A tryptophan on a β-strand is the landmark of this site on small ribosomal subunit protein bS6, from the Bacteroidota/Chlorobiota group. Nearby lies a hydrophobic patch edged with charged side chains.

Target sequence: MRIRTYESVVVLNAALEDDQIESILKRIEEIITSNGGEILDIDKWGRKRLAYPIQKAKSGYYAIFRFKAPTELIKELERNYRLDENIIRFLTILLDKFALEAIAKKKESAENENSGDSETNNESKE

Starting 80-residue minibinder: NRRERDDALFYLGVYFEKELRKMGLESEFSPDDVDRIVTEALEIVLERNGKESARLTQREREEAEDLFPELIEEFLRERQ

Backbone model:
């Protein structure tokens, strides 16, 4: 049984209420942790217009999970995604050494740029 | 195949939006602008690597992402 690092992008129905969205995201987290996975990062982008329409949907709620897990977990995770009608798109990829290094470099740059206030609306100004 | 291409465009679209957020440029790009630029990045990488299939390796995905700053600058310059 091999533990690998994955990134899973999930797009939820944008019409859901915030508490429904949070409930779904928590369930995804619990599927991962209950099946031998470890969450590294959850990046909640919020409601966004889709870069391109998928099944005529023009917006969705984006969340990106980065986690370590046994390879067997991925089939179960994606099966759960397919069964949930509120998940309109998903993509899970295997992160290799080059992808992990790239993610680490991007994080360092963002933190070094101005470490003062990433939570206090510098992002909302952008 | 078509599914592979859609997955590549989806992935690159997410990471292009991430770059725009980092640069404070989200409001400058419509969804159609994003689609065109991401499609262009994909096509460049496929051509450079002699691929007919849009099943990208992780390195090829990073290659496309590395094009984003140049493509953003070109887009902004063309609006002038």
């Amino acid at each position: 049984m091999r533990i690998r690092t994955y990134e899973s992008v999930v797009v939820l129905n944008a019409a859901l209420e915030d508490d429904q969205i949070e409930s779904i995201l928590k369930r995804i987290e619990e599927i991962i942790t209950s099946n031998g996975g470890e969450i590294l990062d959850i990046d909640k982008w919020g409601r966004k217009r889709l870069a391109y329409p998928i099944q005529k949907a023009k917006s969705g709620y984006y969340a990106i999970f980065r986690f370590k897990a046994p390879t067997e977990l991925i089939k179960e995770l994606e099966r759960n995604y397919r069964l949930d009608e509120n998940i309109i798109r998903f993509l899970t990829i295997l992160l290799d050494k080059f992808a992990l290094e790239a993610i680490a470099k991007k994080k360092e740059s963002a933190e070094n740029e101005n470490s003062g206030d990433s939570e206090t609306n510098n992002e909302s100004k952008e | 195949n078509r599914r592979e291409r859609d997955d590549a465009l989806f992935y690159l679209g997410v990471y292009f939006e991430k770059e725009l957020r980092k640069m404070g440029l989200e409001s400058e790009f419509s969804p159609d602008d994003v689609d065109r630029i991401v499609t262009e990045a994909l096509e460049i990488v496929l051509e450079r690597n002699g691929k007919e299939s849009a099943r990208l390796t992780q390195r090829e995905r990073e290659e496309a992402e590395d094009l984003f700053p140049e493509l953003i600058e070109e887009f902004l310059r063309e609006r002038q």

The binder's first helix lies across the target's Trp45, Val9, Val11, Leu91 and Ile93, while its second meets target Arg49 and Ala51. All structures and binding effects here are computed rather than measured, and may be mistaken. Each variant mutates the parent, the best binder so far, and is compared with it.

## Variant 1

Mutating glycine 13 to glutamate, aspartate 32 to glutamate and valine 38 to alanine greatly increases predicted affinity, giving a new parent. Binder Glu32 forms a salt bridge with target Arg49, perhaps because it reaches farther than aspartate. Binder Glu13 grazes target Tyr52, and position 38 makes no steady contact. The pose also shifts, so no single mutation can take the credit.

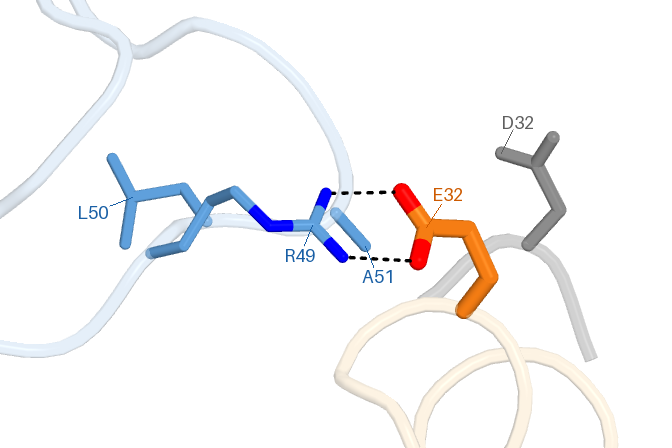
Aspartate 32 to glutamate, with the old side chain gray, the new one orange and target Arg49, Leu50 and Ala51 blue. Each close-up shows one of several predicted models, with close polar atoms joined by dashes; a bond that most other predictions lack is treated as absent in the text.

## Variant 2

Changing proline 31 to methionine and glutamate 62 to lysine is predicted to weaken binding sharply. Binder residue 31 leaves target Arg49 and Ala51 for Lys48 and Tyr62 as the pose moves, suggesting that compact proline fits better. Neither side chain at position 62 makes lasting contact.

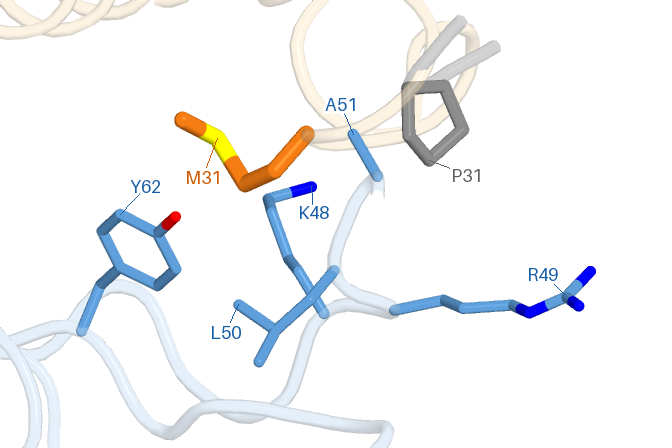
Proline 31 to methionine, with target Lys48, Arg49, Ala51 and Tyr62.

## Variant 3

With asparagine 1 to serine, tyrosine 15 to leucine and glutamate 60 to isoleucine, the design is more likely to bind, by the model, and becomes the parent. None of these positions holds a steady contact before or after, so the benefit seems indirect. In a shifted pose, binder Tyr11 hydrogen-bonds to target Glu7, and binder Glu19 pairs with target Lys106.

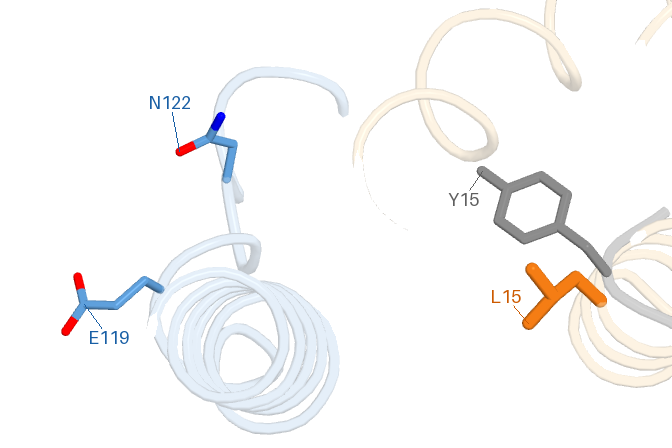
Tyrosine 15 to leucine, with target Glu119 and Asn122.

## Variant 4

Phenylalanine 10 to tyrosine, glutamate 19 to valine and glutamine 58 to methionine together decrease predicted affinity steeply. Binder Tyr10 adds a hydrogen bond to the backbone of target Val9, but the other mutations remove the salt bridge to target Lys106 and a backbone hydrogen bond to Leu94. Binder Asp7 also loses its bridge to target Arg89. These losses may outweigh the gain.

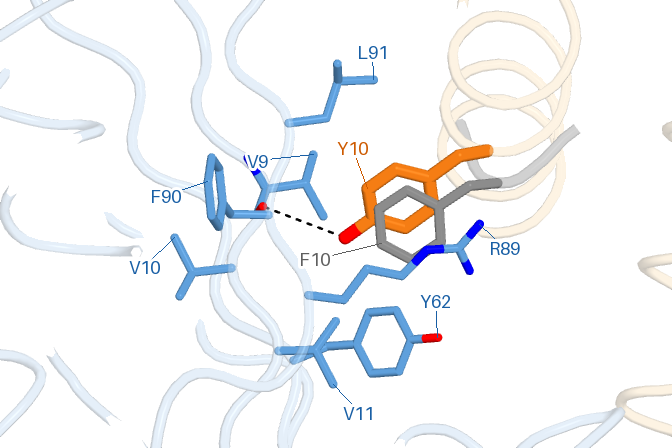
Phenylalanine 10 to tyrosine, with target Val9, Val11, Arg89 and Leu91.

## Variant 5

Mutating serine 30 to threonine and arginine 61 to proline is predicted to strengthen binding, and both are carried forward. Binder residue 30 still only brushes target Arg49. Position 61 trades a salt bridge with target Glu7 for packing against Ala99, and binder Glu65 settles against target Lys105. The third helix may now sit better against the target's helix.

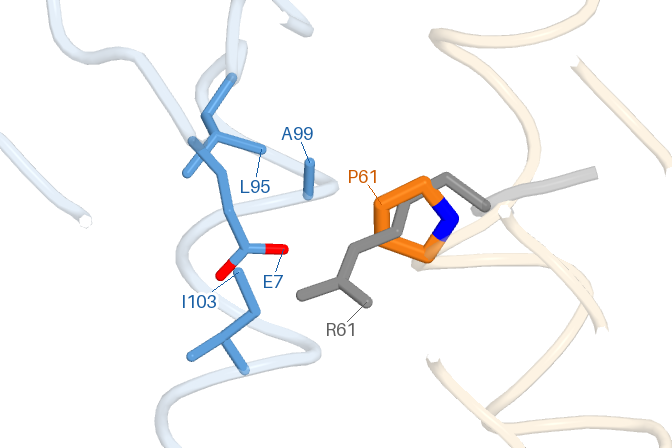
Arginine 61 to proline, with target Glu7 and Ala99.

## Variant 6

With tyrosine 11 to arginine and lysine 18 to arginine, predicted affinity decreases. Binder Arg18 preserves lysine's contacts with target Glu7 and Trp45. Binder Arg11 still touches target Ile93 but loses the packing against Leu91 and the hydrogen bond to Glu7, making it the likelier cause.

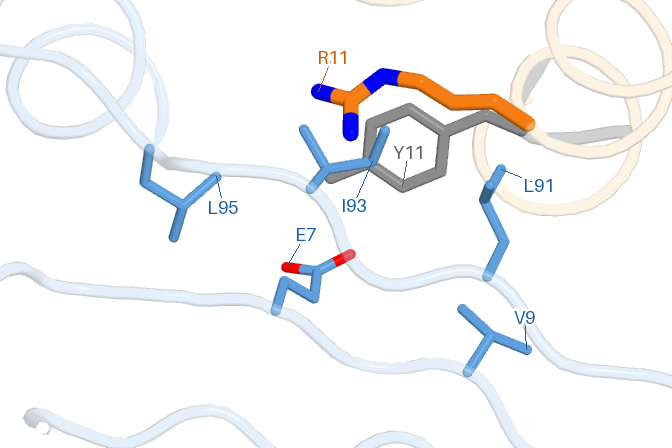
Tyrosine 11 to arginine, with target Glu7, Leu91 and Ile93.

## Variant 7

Glutamate 13 to glutamine, threonine 57 to serine and proline 61 to phenylalanine leave predicted affinity about level, so the parent stays. Binder Phe61 takes over the contact with target Ile93 that position 57 gives up, possibly compensating. Position 13 loses its hydrogen bond to target Tyr52, which therefore looks dispensable.

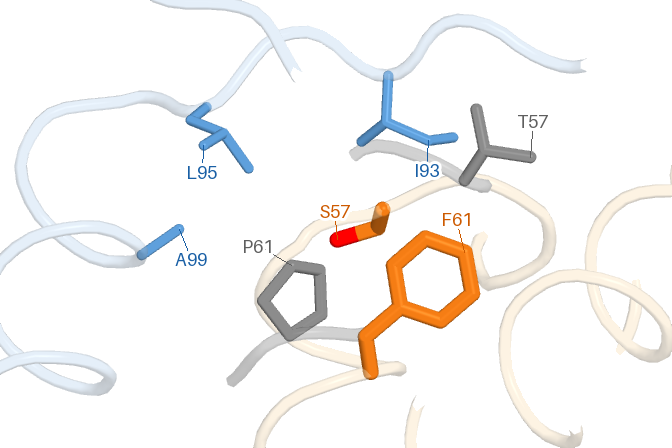
Proline 61 to phenylalanine and threonine 57 to serine, with target Ile93, Leu95 and Ala99.

## Variant 8

Changing arginine 3 to tryptophan and tyrosine 11 to isoleucine makes the design far less likely to bind, by the model. Removing binder Arg3 relieves a like-charge approach to target Arg89, but the tryptophan finds no partner. Binder Ile11 retains target Ile93 while losing Leu91 and Glu7, plausibly for lack of tyrosine's reach and hydroxyl.

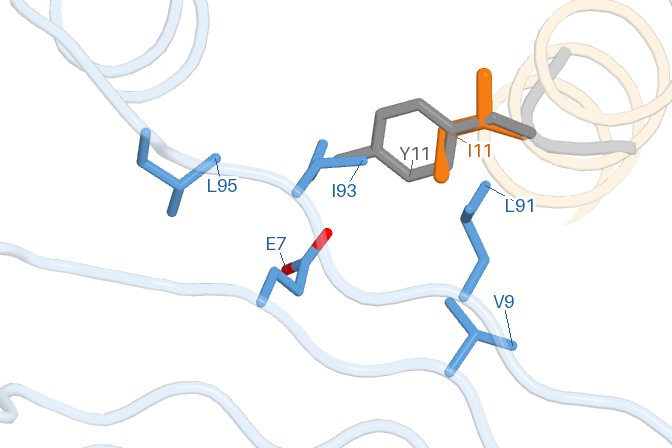
Tyrosine 11 to isoleucine, with target Glu7, Leu91 and Ile93.

## Variant 9

Tyrosine 11 to alanine, paired with glutamate 32 to isoleucine, is predicted to weaken binding greatly. The small binder Ala11 loses target Glu7 and Leu91, and the uncharged binder Ile32 cannot form a salt bridge with target Arg49. Either loss could matter.

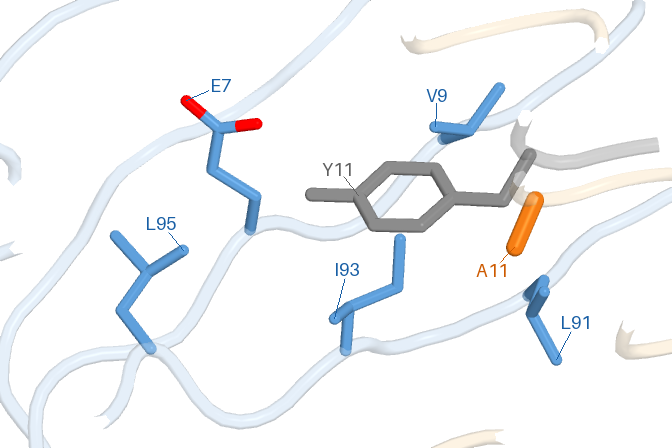
Tyrosine 11 to alanine, with target Glu7, Leu91 and Ile93.

## Variant 10

This variant combines phenylalanine 10 to tryptophan, tyrosine 11 to leucine and glutamate 17 to methionine, and predicted affinity falls sharply. Binder Leu11 keeps the hydrophobic contacts but cannot hydrogen-bond to target Glu7. The pose shifts, perhaps to accommodate binder Trp10, which leaves target Val9 and Tyr62 for Phe90. Binder Met17 stays against target Trp45.

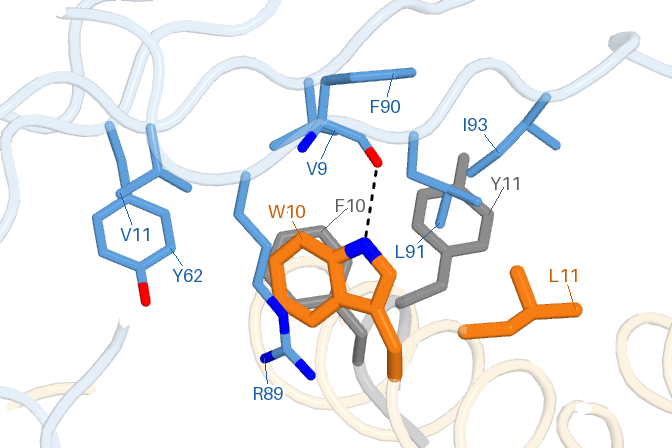
Phenylalanine 10 to tryptophan and tyrosine 11 to leucine, with target Val9, Phe90, Leu91 and Ile93.

## Variant 11

Arginine 3 to glutamate, phenylalanine 10 to methionine and glutamate 13 to threonine bring a large decrease in predicted affinity. Binder Met10 loses target Val11 and Tyr62, suggesting that a flexible chain covers this patch less well than a ring. Binder Glu3 and Thr13 make no lasting contacts.

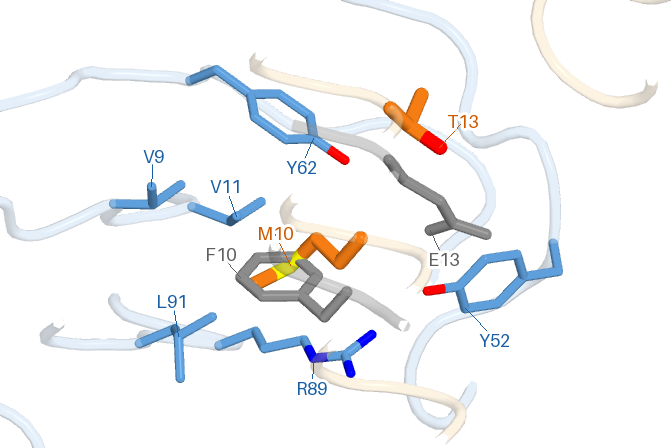
Phenylalanine 10 to methionine and glutamate 13 to threonine, with target Val11, Tyr52 and Tyr62.

## Variant 12

With phenylalanine 10 to aspartate, valine 14 to phenylalanine and proline 31 to tryptophan, binding is much less likely, by the model. The binder cannot be placed reliably, so contacts offer no explanation. A charge on the hydrophobic patch and crowding by the larger rings are both plausible problems.

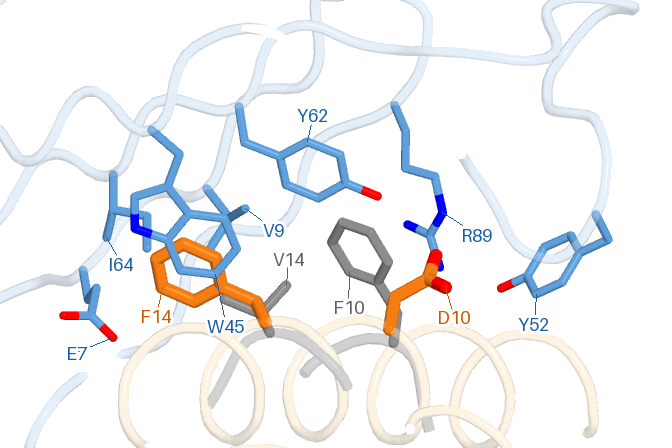
Phenylalanine 10 to aspartate and valine 14 to phenylalanine, laid onto the parent's pose, with target Val9, Trp45 and Tyr62.

## Variant 13

Mutating phenylalanine 10 to tryptophan, glutamate 32 to aspartate and alanine 64 to glutamate is predicted to weaken binding substantially. Binder Trp10 keeps phenylalanine's partners, and binder Glu64 gains a salt bridge to target Lys106. However, the shorter binder Asp32 loses the bridge to target Arg49. That may be the cost, though tryptophan's bulk could contribute.

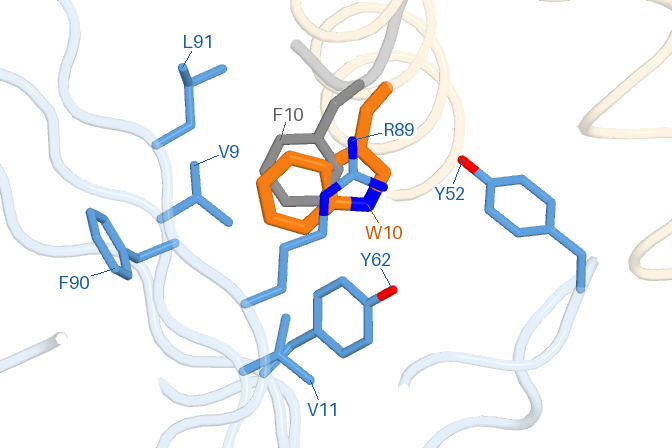
Phenylalanine 10 to tryptophan, with target Val9, Val11, Tyr62 and Phe90.

## Variant 14

Glutamate 17 to lysine and glutamate 65 to glycine decrease predicted affinity. Binder Lys17 gains hydrogen bonds to target Tyr62 and the Arg49 backbone, but binder Gly65 gives up the packing on target Ala102 and Lys105, along with the salt bridge to the latter. Glycine may also loosen the third helix.

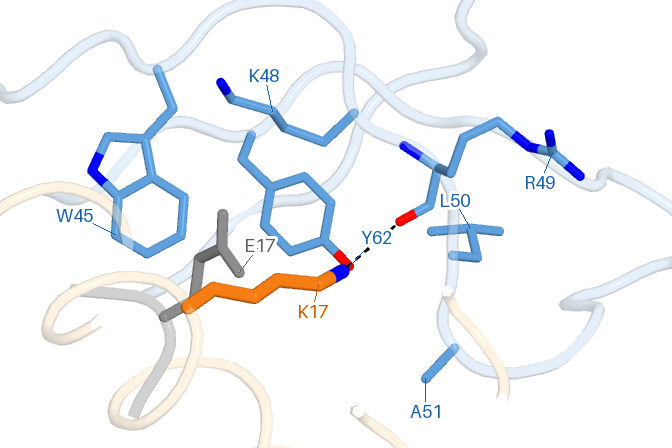
Glutamate 17 to lysine, with target Trp45, Lys48, Arg49 and Tyr62.

## Variant 15

Leucine 15 to glutamate, arginine 21 to methionine and phenylalanine 68 to methionine make binding far less likely, by the model. Binder Met21 still rests on target Trp45, and position 68 loses only a glancing contact. Binder Glu15 brings a negative charge near target Glu7, and repulsion may explain why binder Tyr11 loses its hydrogen bond there.

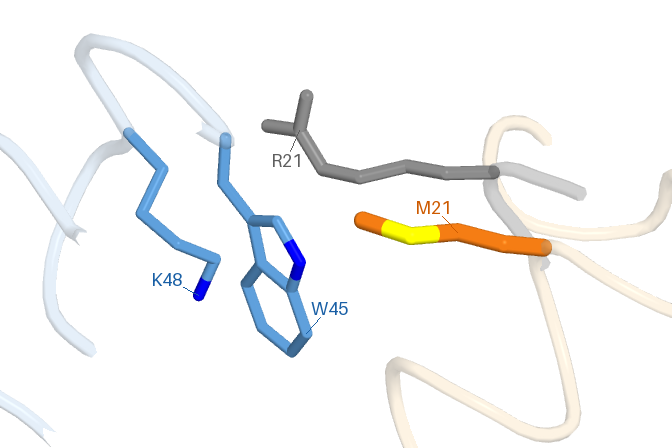
Arginine 21 to methionine, with target Trp45 and Lys48.

## Variant 16

With glutamate 17 to methionine and glutamate 62 to valine, predicted affinity is essentially unchanged, and the parent is kept. Binder Met17 maintains the packing against target Trp45 and Lys48 and adds Tyr62, while binder Val62 meets target Phe98. Position 17 apparently does not require a charge.

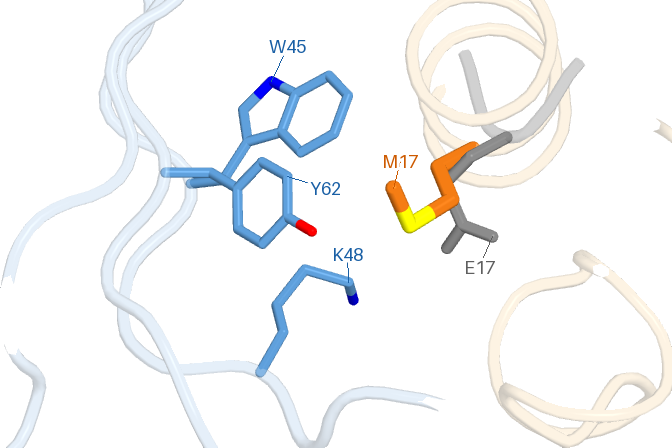
Glutamate 17 to methionine, with target Trp45, Lys48 and Tyr62.

## Variant 17

Changing glutamate 17 to aspartate, arginine 21 to lysine and aspartate 35 to proline is predicted to weaken binding severely. Binder Asp17 gains a salt bridge with target Lys48, but binder Lys21 scarcely reaches target Trp45. Binder Pro35 loses target Tyr52 and may distort the second helix.

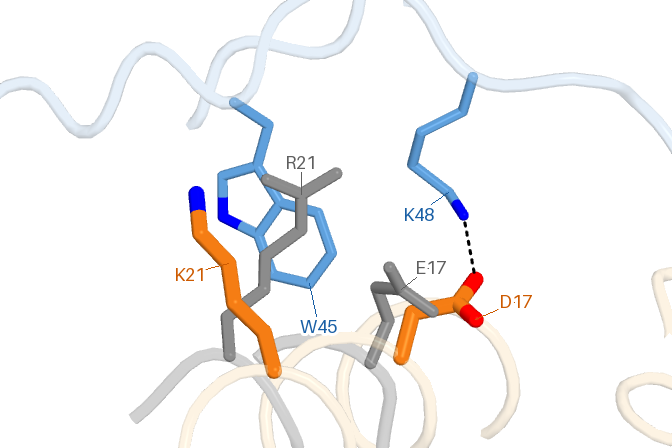
Glutamate 17 to aspartate and arginine 21 to lysine, with target Trp45 and Lys48.

## Variant 18

With aspartate 7 to glutamate, proline 31 to isoleucine and glutamate 65 to methionine, predicted affinity drops steeply. Binder Ile31 keeps proline's partners, yet binder positions 7, 32 and 65 lose their salt bridges to target Arg89, Arg49 and Lys105, respectively. The remaining packing seems unable to compensate.

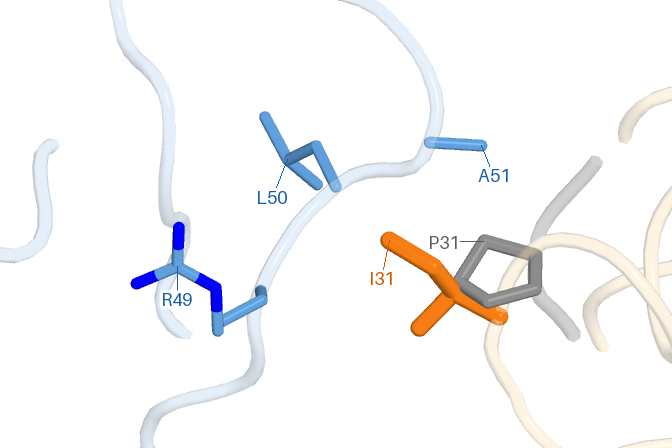
Proline 31 to isoleucine, with target Arg49, Leu50 and Ala51.

## What the target wants

The best design is variant 5, which also carries the mutations of variants 1 and 3. Its interface is confidently modelled, and its predicted affinity is far above that of the start.

Final sequence: SRRERDDALFYLEVLFEKELRKMGLESEFTPEDVDRIATEALEIVLERNGKESARLTQRIPEEAEDLFPELIEEFLRERQ

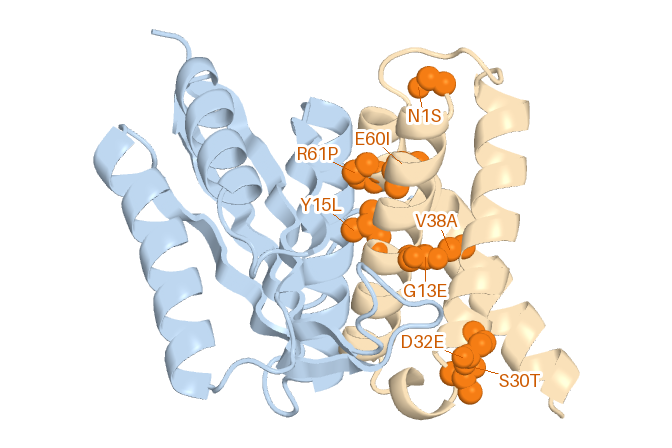
The final complex, with the target pale blue, the binder pale orange and side chains that differ from the start as orange spheres.

The predictions favor an aromatic pair on the binder's first helix. Binder Phe10 covers target Val9, Val11, Tyr62, Arg89 and Leu91, while binder Tyr11 lies on target Leu91 and Ile93 and hydrogen-bonds to Glu7. Every variant replacing either fares worse, though always alongside other mutations. Around target Trp45, the favored binder has Val14 and long side chains at 17, 18 and 21, with glutamate or methionine tolerated at 17.

At the rim, the predictions favor acids of suitable length facing the target's basic residues: aspartate at binder position 7 for target Arg89, and glutamates at 19, 32 and 65 for target Lys106, Arg49 and Lys105. Prolines at binder positions 31 and 61 supply compact packing. The changes they suggest avoiding are larger residues at 31, proline at 35, a negative charge beside target Glu7, and any trade that sacrifices these rim salt bridges.